# Editing a nanobody against a KEOPS complex subunit

The target is a KEOPS complex subunit from unclassified Candidatus Bathyarchaeota.

Target sequence: MAEARIRLTYEDEATARAVHEAISPDNYQAPEGIDVEAEREGAMLRIRVKTRRLRSLLPTLDDLLACVQAAERALEAVEGRKI

Starting nanobody, numbered sequentially along the chain: QVQLVESGGGPVEAGGSLRLSCAASGRTSDIYAMAWFRQAPGKEREFLSVLYWSDNSTSIADSVKGRFTMSRDPAKITVYLQMNGLKPEDTAVYYCAASTDIIYSPKITALLFDDWGQGTQVTVSS

A model of the two together, with the target as the first chain:
Amino acid sequence: MAEARIRLTYEDEATARAVHEAISPDNYQAPEGIDVEAEREGAMLRIRVKTRRLRSLLPTLDDLLACVQAAERALEAVEGRKI
Amino acid sequence: QVQLVESGGGPVEAGGSLRLSCAASGRTSDIYAMAWFRQAPGKEREFLSVLYWSDNSTSIADSVKGRFTMSRDPAKITVYLQMNGLKPEDTAVYYCAASTDIIYSPKITALLFDDWGQGTQVTVSS
Repeated sequence: MAEARIRLTYEDEATARAVHEAISPDNYQAPEGIDVEAEREGAMLRIRVKTRRLRSLLPTLDDLLACVQAAERALEAVEGRKI
Repeated sequence: QVQLVESGGGPVEAGGSLRLSCAASGRTSDIYAMAWFRQAPGKEREFLSVLYWSDNSTSIADSVKGRFTMSRDPAKITVYLQMNGLKPEDTAVYYCAASTDIIYSPKITALLFDDWGQGTQVTVSS
């Protein structure tokens, strides 16, 4: 079992909420044997990624962070915010 | 958790230099990053510098760039803040912080760190 914990902060709570929703189970589907949990505290996100095998951890982190980046870019386009 | 003890603060004349130290103990094998912050009276904690343990890379706040440098001891879990050209506005309590989480943020804030020292006072007289 392998685990990574990741923290992100944003300029405001609304941005953090939008990114949190983008990586929720409804919008981000983790592969079998991988558990992704995300919690928000104000403008901060705390993400935990658990995998059965260590070699799955880095590809999963890459996929998850790509999803986060896509959400950030979408917010920048709509709101004109620099992330 | 990680225990942090700052040292090296004190009074200094404007234009002078100080070197702060922060020694880490406890569960130090999991440290991802260590950072320096400061807090002047009536203000929020201000980010100064962060050092990432895996590659020793550092980032420093624009407000102190060129004057402050962060480094680590290769043999110990200890980080330093070298402060040159000190000004009265640098008067603050200086805090060391540590994170065992991966930090993936465009902006470094105090919210990214769980472990904090008690702080060391730096007082710069004119």

Every structure and every verdict on binding here comes from computation rather than experiment.

## I102F + L111N + L112Y

Q: What happens when the binder's CDR3 loop takes I102F + L111N + L112Y?

A: The variant ranks lower than the starting design, which remains the template (the best design so far). In the template, I102 pairs its backbone with target R5 and R7, L111 hydrogen-bonds to R7 and touches M44, and L112 lies against R7, L8 and T9. The variant has no reliable docked model, and no single edit can be blamed.

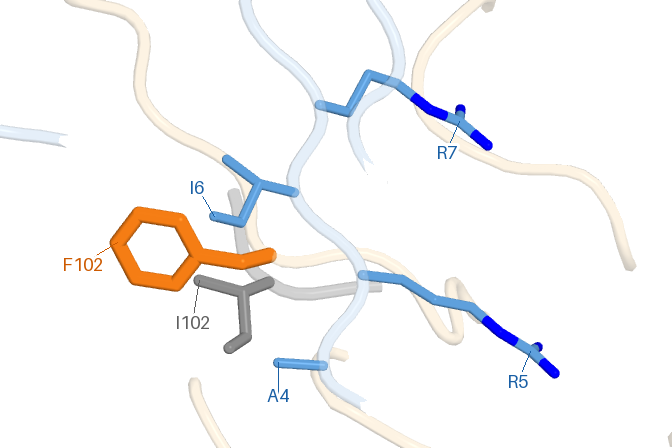
I102F beside target A4, R5, I6 and R7, with the old side chain gray, the new one orange and target residues blue. Each close-up shows one of several predicted models, with close polar atoms joined by dashes; some don't hold up in repeat predictions, and the text doesn't count them.

## I102F + L111D + L112Y

Q: How does I102F + L111D + L112Y compare, with an acid at 111?

A: It ranks worse than the template and is dropped. Its placement is again uncertain. The shared aromatic edits may crowd the target strand, but both variants also lose the leucine that touches target M44.

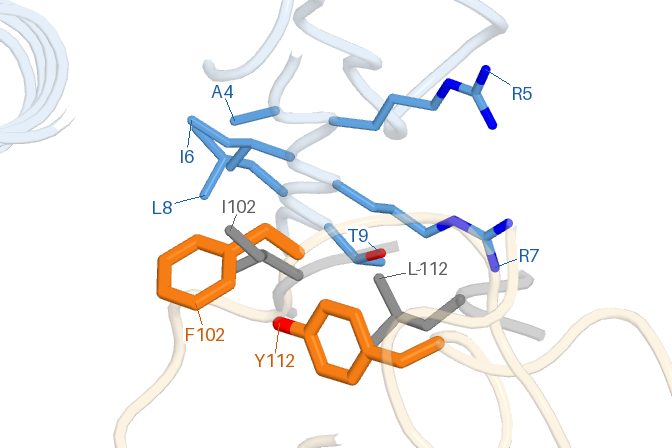
I102F and L112Y beside target A4 through T9.

## Y104F

Q: What does removing a CDR3 hydroxyl with Y104F do?

A: The variant is predicted to bind more tightly and becomes the template. The hydrogen bond to target Q69 goes, while the backbone pairing with R7 and packing on L8 and L65 stay. The ring now also rests against V68 and Q69, and binder P106 meets target Y10. This greasy patch between strand and helix seems to prefer a nonpolar ring tip.

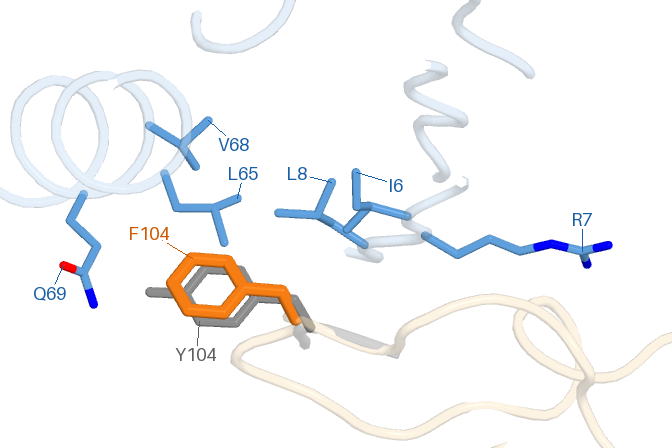
Y104F among target I6, R7, L8, L65, V68 and Q69.

## D114K

Q: What follows from reversing a CDR3 charge with D114K?

A: The edit is predicted to be very damaging and is discarded. Binder D114 forms a salt bridge with target R7, and the lysine variant cannot be placed with confidence. Repulsion between two positive side chains is a likely cause.

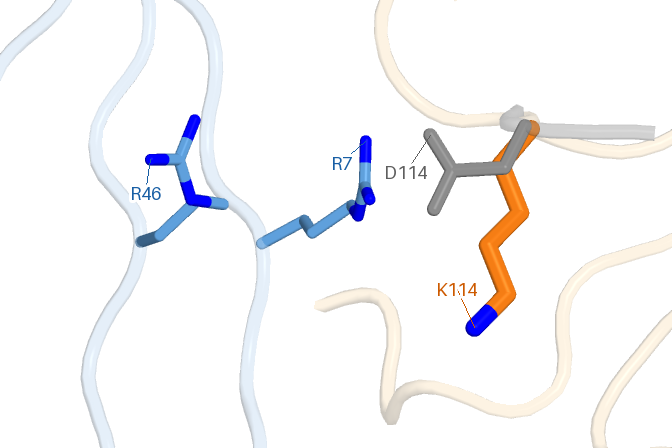
D114K near target R7 and R46.

## L112V

Q: How does a shorter side chain, L112V, fare?

A: It ranks far lower, so the template stands. Leucine lies along target R7, L8 and T9, whereas valine yields no dependable pose. Branching so near the backbone may suit this part of the loop poorly.

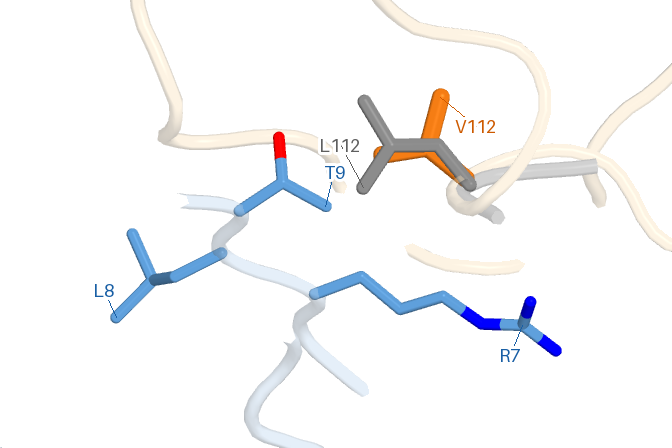
L112V beside target R7, L8 and T9.

## F104I

Q: What if F104I swaps the ring for a branched chain?

A: Predicted binding is much weaker, and F104 stays. The ring contacts target L8, L65, V68 and Q69. Isoleucine, which gives no trustworthy model, is also hydrophobic but probably lacks the reach to span them.

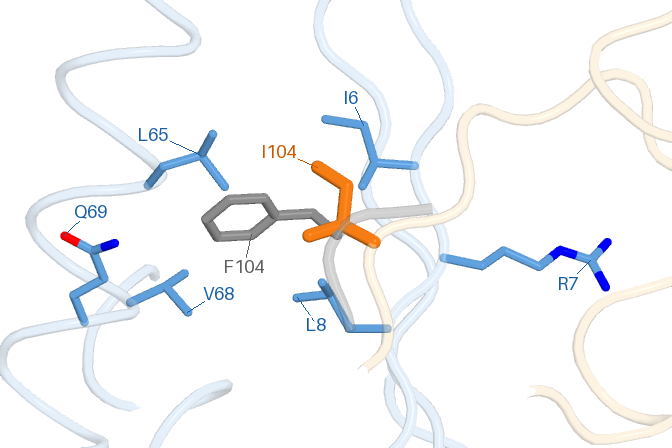
F104I among target I6, R7, L8, L65, V68 and Q69.

## I102W

Q: What is the effect of enlarging position 102 with I102W?

A: The variant ranks far worse and is set aside. Binder I102 packs against target I6 while its backbone pairs with R5 and R7. Tryptophan leaves the pose unresolved, perhaps because its bulk disturbs that close pairing.

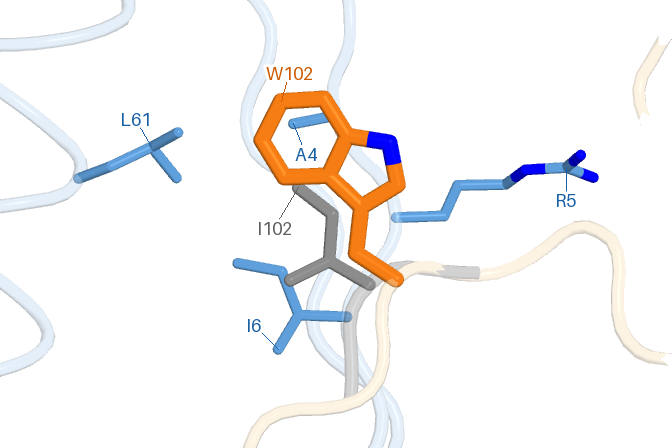
I102W near target A4, R5, I6 and L61.

## I103Q

Q: How does the polar edit I103Q in CDR3 perform?

A: It is predicted to be very harmful, so I103 is retained. Isoleucine only grazes target R7, yet the glutamine variant has no convincing pose. Target contacts do not explain this result.

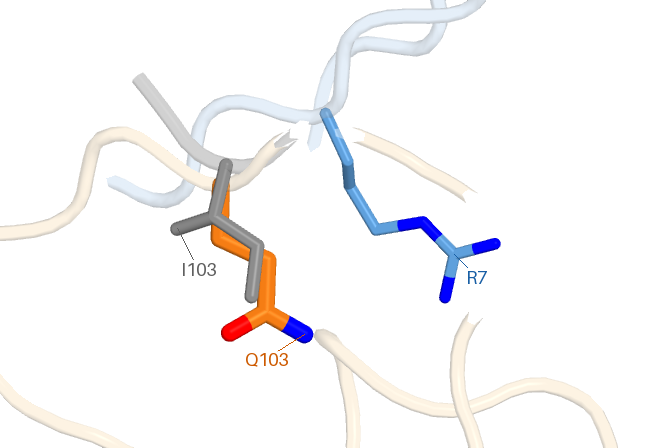
I103Q beside target R7.

## F104L

Q: Where does F104L place leucine relative to phenylalanine?

A: Leucine ranks lower, and the template is unchanged. No reliable model shows what replaces the ring's contacts with target L8 and the helix. As with isoleucine, a smaller, nonaromatic group may underfill the patch.

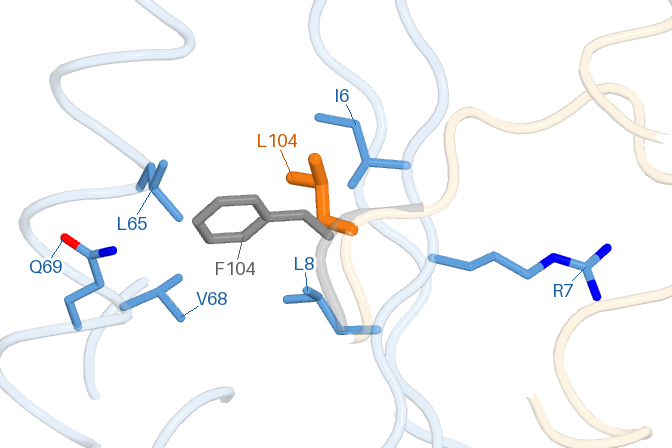
F104L among target I6, R7, L8, L65, V68 and Q69.

## L112F

Q: What does a ring at 112, through L112F, bring?

A: The variant is predicted to bind far more weakly and is not kept. Leucine's packing on target R7 through T9 gives way to an uncertain pose. Neither a smaller nor a larger hydrophobic residue has helped here.

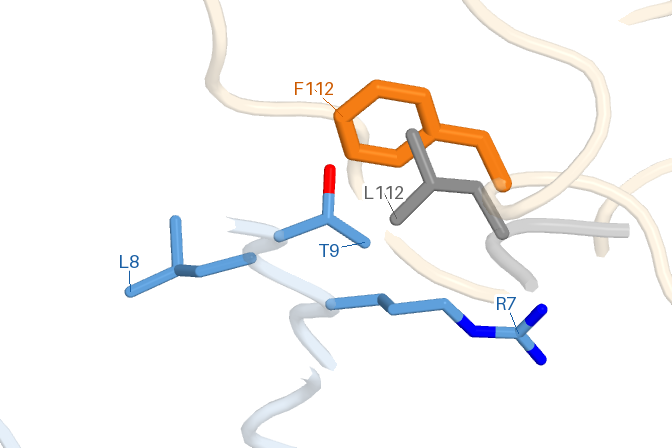
L112F beside target R7, L8 and T9.

## L112D

Q: And what about an acid at this position, L112D?

A: This edit is predicted to be highly advantageous and enters the template. Aspartate gives up leucine's packing on target R7 and L8 but hydrogen-bonds to T9 and rests against it. Binder F104 trades target Q69 for I6 and L64, binder S105 gains packing on T9, and binder K107 loses its backbone bond to T9. A polar partner for the threonine may let the ring settle further into the hydrophobic patch.

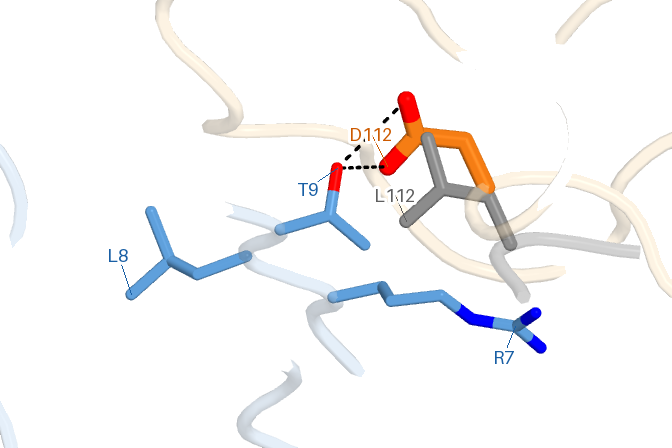
L112D beside target R7, L8 and T9.

## F104Y

Q: With D112 in place, what does restoring the hydroxyl through F104Y do?

A: The variant ranks far lower, so phenylalanine stays. Tyrosine bonds to target Q69 again but leaves I6 and L64, and binder S105 and D112 each lose some contact with target T9. The hydroxyl seems to hold the ring away from its better seat.

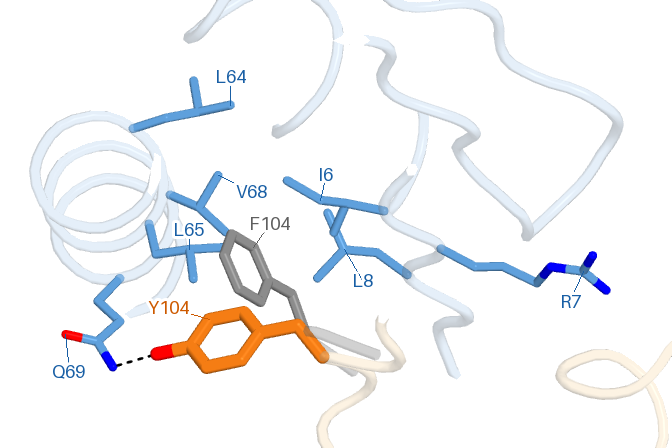
F104Y among target I6, R7, L8, L64, L65, V68 and Q69.

## S105T

Q: What comes of adding a methyl group with S105T?

A: The prediction is much weaker binding, and the edit is rejected. Binder S105 fits against target L8 and T9 and hydrogen-bonds to T9, including its backbone. Threonine keeps a hydroxyl but gives no credible pose, suggesting little spare room.

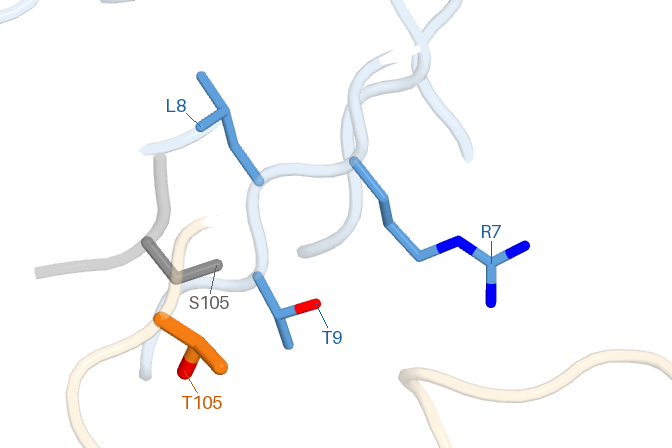
S105T beside target R7, L8 and T9.

## D112S

Q: How does a neutral hydrogen-bonding residue, D112S, compare?

A: It ranks far worse, leaving D112 in the template. Serine still bonds to target T9 but no longer packs against it. Binder F104 slips from target I6 and L64 back to Q69, and binder K107 and L111 regain earlier contacts. A hydrogen bond alone seems insufficient, so aspartate's charge or shape probably matters.

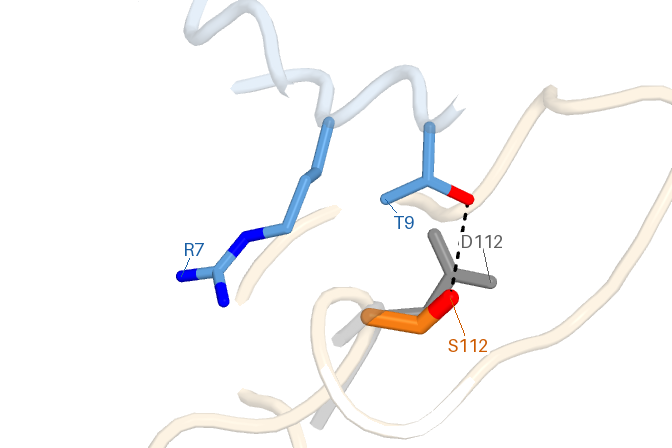
D112S beside target R7 and T9.

## D30E + F104W + K107R

Q: What happens with D30E + F104W + K107R, spanning CDR1 and CDR3?

A: The combination ranks higher and becomes the template. W104 keeps the phenylalanine's contacts and adds target L61 and V68. R107 retains lysine's salt bridge to target E11, and E30 brushes target R5, where D30 had no steady contact. Binder T100 loses its bond to target R5, and binder S105 and D112 loosen on T9. Fuller hydrophobic packing is a plausible explanation, though the edits arrive together.

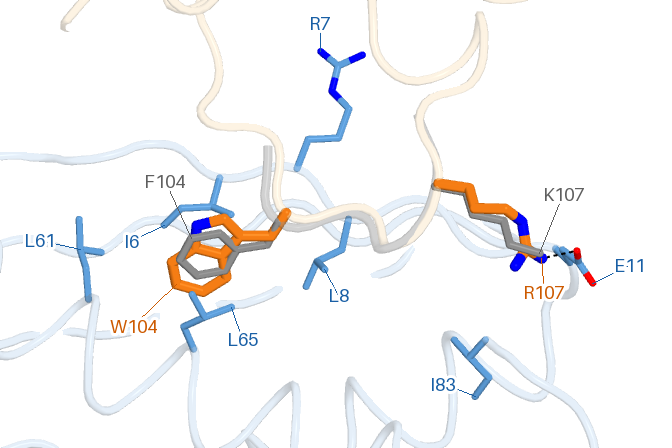
F104W and K107R with target I6, R7, L8, E11, L61, L65 and I83.

## R107K

Q: What does undoing one of those edits, R107K, reveal?

A: The reversal is predicted to be harmless, ranking about level, and the template keeps R107. Either base forms the salt bridge to target E11, and binder T100 regains its bond to target R5. The previous gain therefore probably comes from F104W, D30E or both.

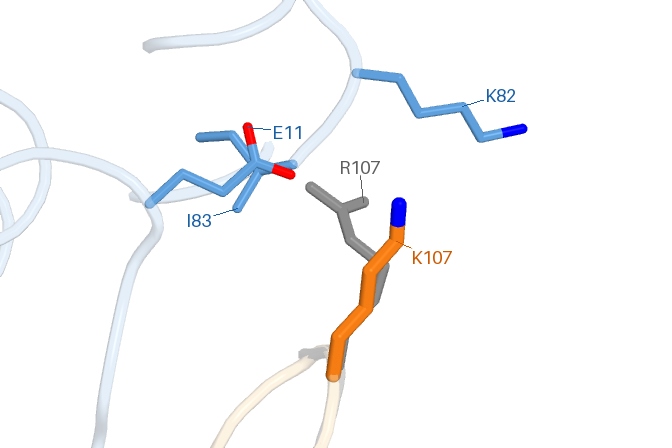
R107K near target E11, K82 and I83.

## I103T

Q: How does a smaller branched residue, I103T, fare?

A: It is predicted to be strongly damaging and is not adopted. Both residues make only glancing contact with target R7, so the interface offers no explanation. Since glutamine also ranks far lower, isoleucine's hydrophobic bulk may support the loop's own shape.

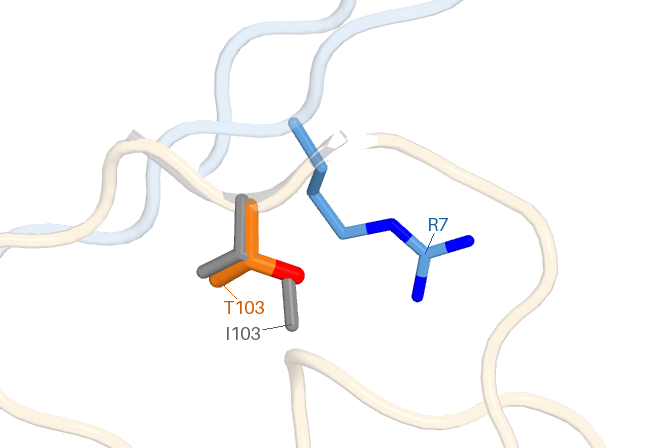
I103T beside target R7.

## W104L

Q: What is the result of shrinking position 104 with W104L?

A: The variant is predicted to bind much more weakly, so W104 remains. Leucine keeps the backbone pairing with target R7 and the packing on I6 and L8, but loses L61, L64, L65 and V68. It apparently reaches the strand and falls short of the helix.

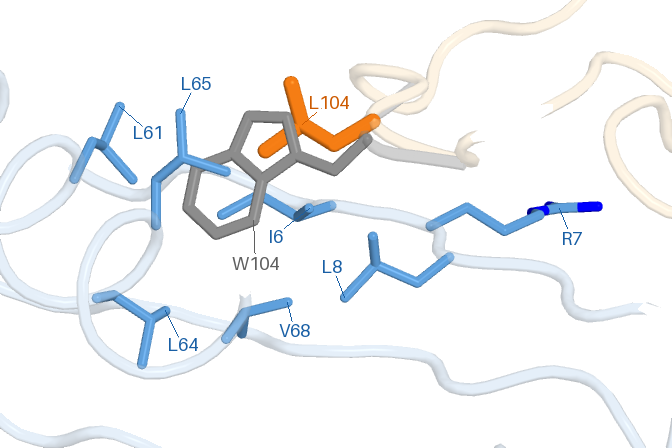
W104L among target I6, R7, L8, L61, L64, L65 and V68.

## The best design

The best design carries D30E + Y104W + K107R + L112D. It ranks far higher than the start, and its interface is modelled with confidence.

Final sequence: QVQLVESGGGPVEAGGSLRLSCAASGRTSEIYAMAWFRQAPGKEREFLSVLYWSDNSTSIADSVKGRFTMSRDPAKITVYLQMNGLKPEDTAVYYCAASTDIIWSPRITALDFDDWGQGTQVTVSS

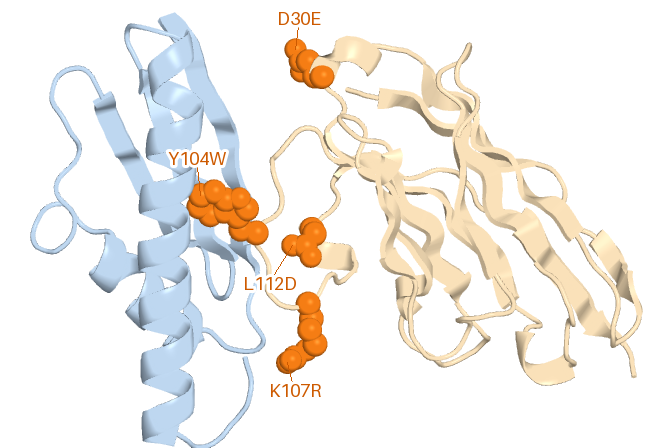
The whole final complex, with the target pale blue, the binder pale orange and side chains that differ from the start as orange spheres.

## What this target wants

The predictions favor a CDR3 that runs along the target strand from R5 to T9, held by backbone bonds from binder positions 102, 104 and 111. Position 104 needs a large aromatic group that spans target I6 and L8 and the helix face from L61 to V68. Tryptophan serves in the best design, and phenylalanine outranks tyrosine, leucine and isoleucine.

Around this core, the models favor complementary charges. Binder D101 pairs with target R5, R7 and R46, binder D114 with R7, and either arginine or lysine at 107 with target E11. Target T9 is best met by serine at 105 and aspartate at 112, while binder P106 rests on target Y10 and I83.

The predictions argue against bulky rings at 102, polar replacements for I103, threonine at 105, hydrophobic residues or serine at 112, and a positive charge at 114.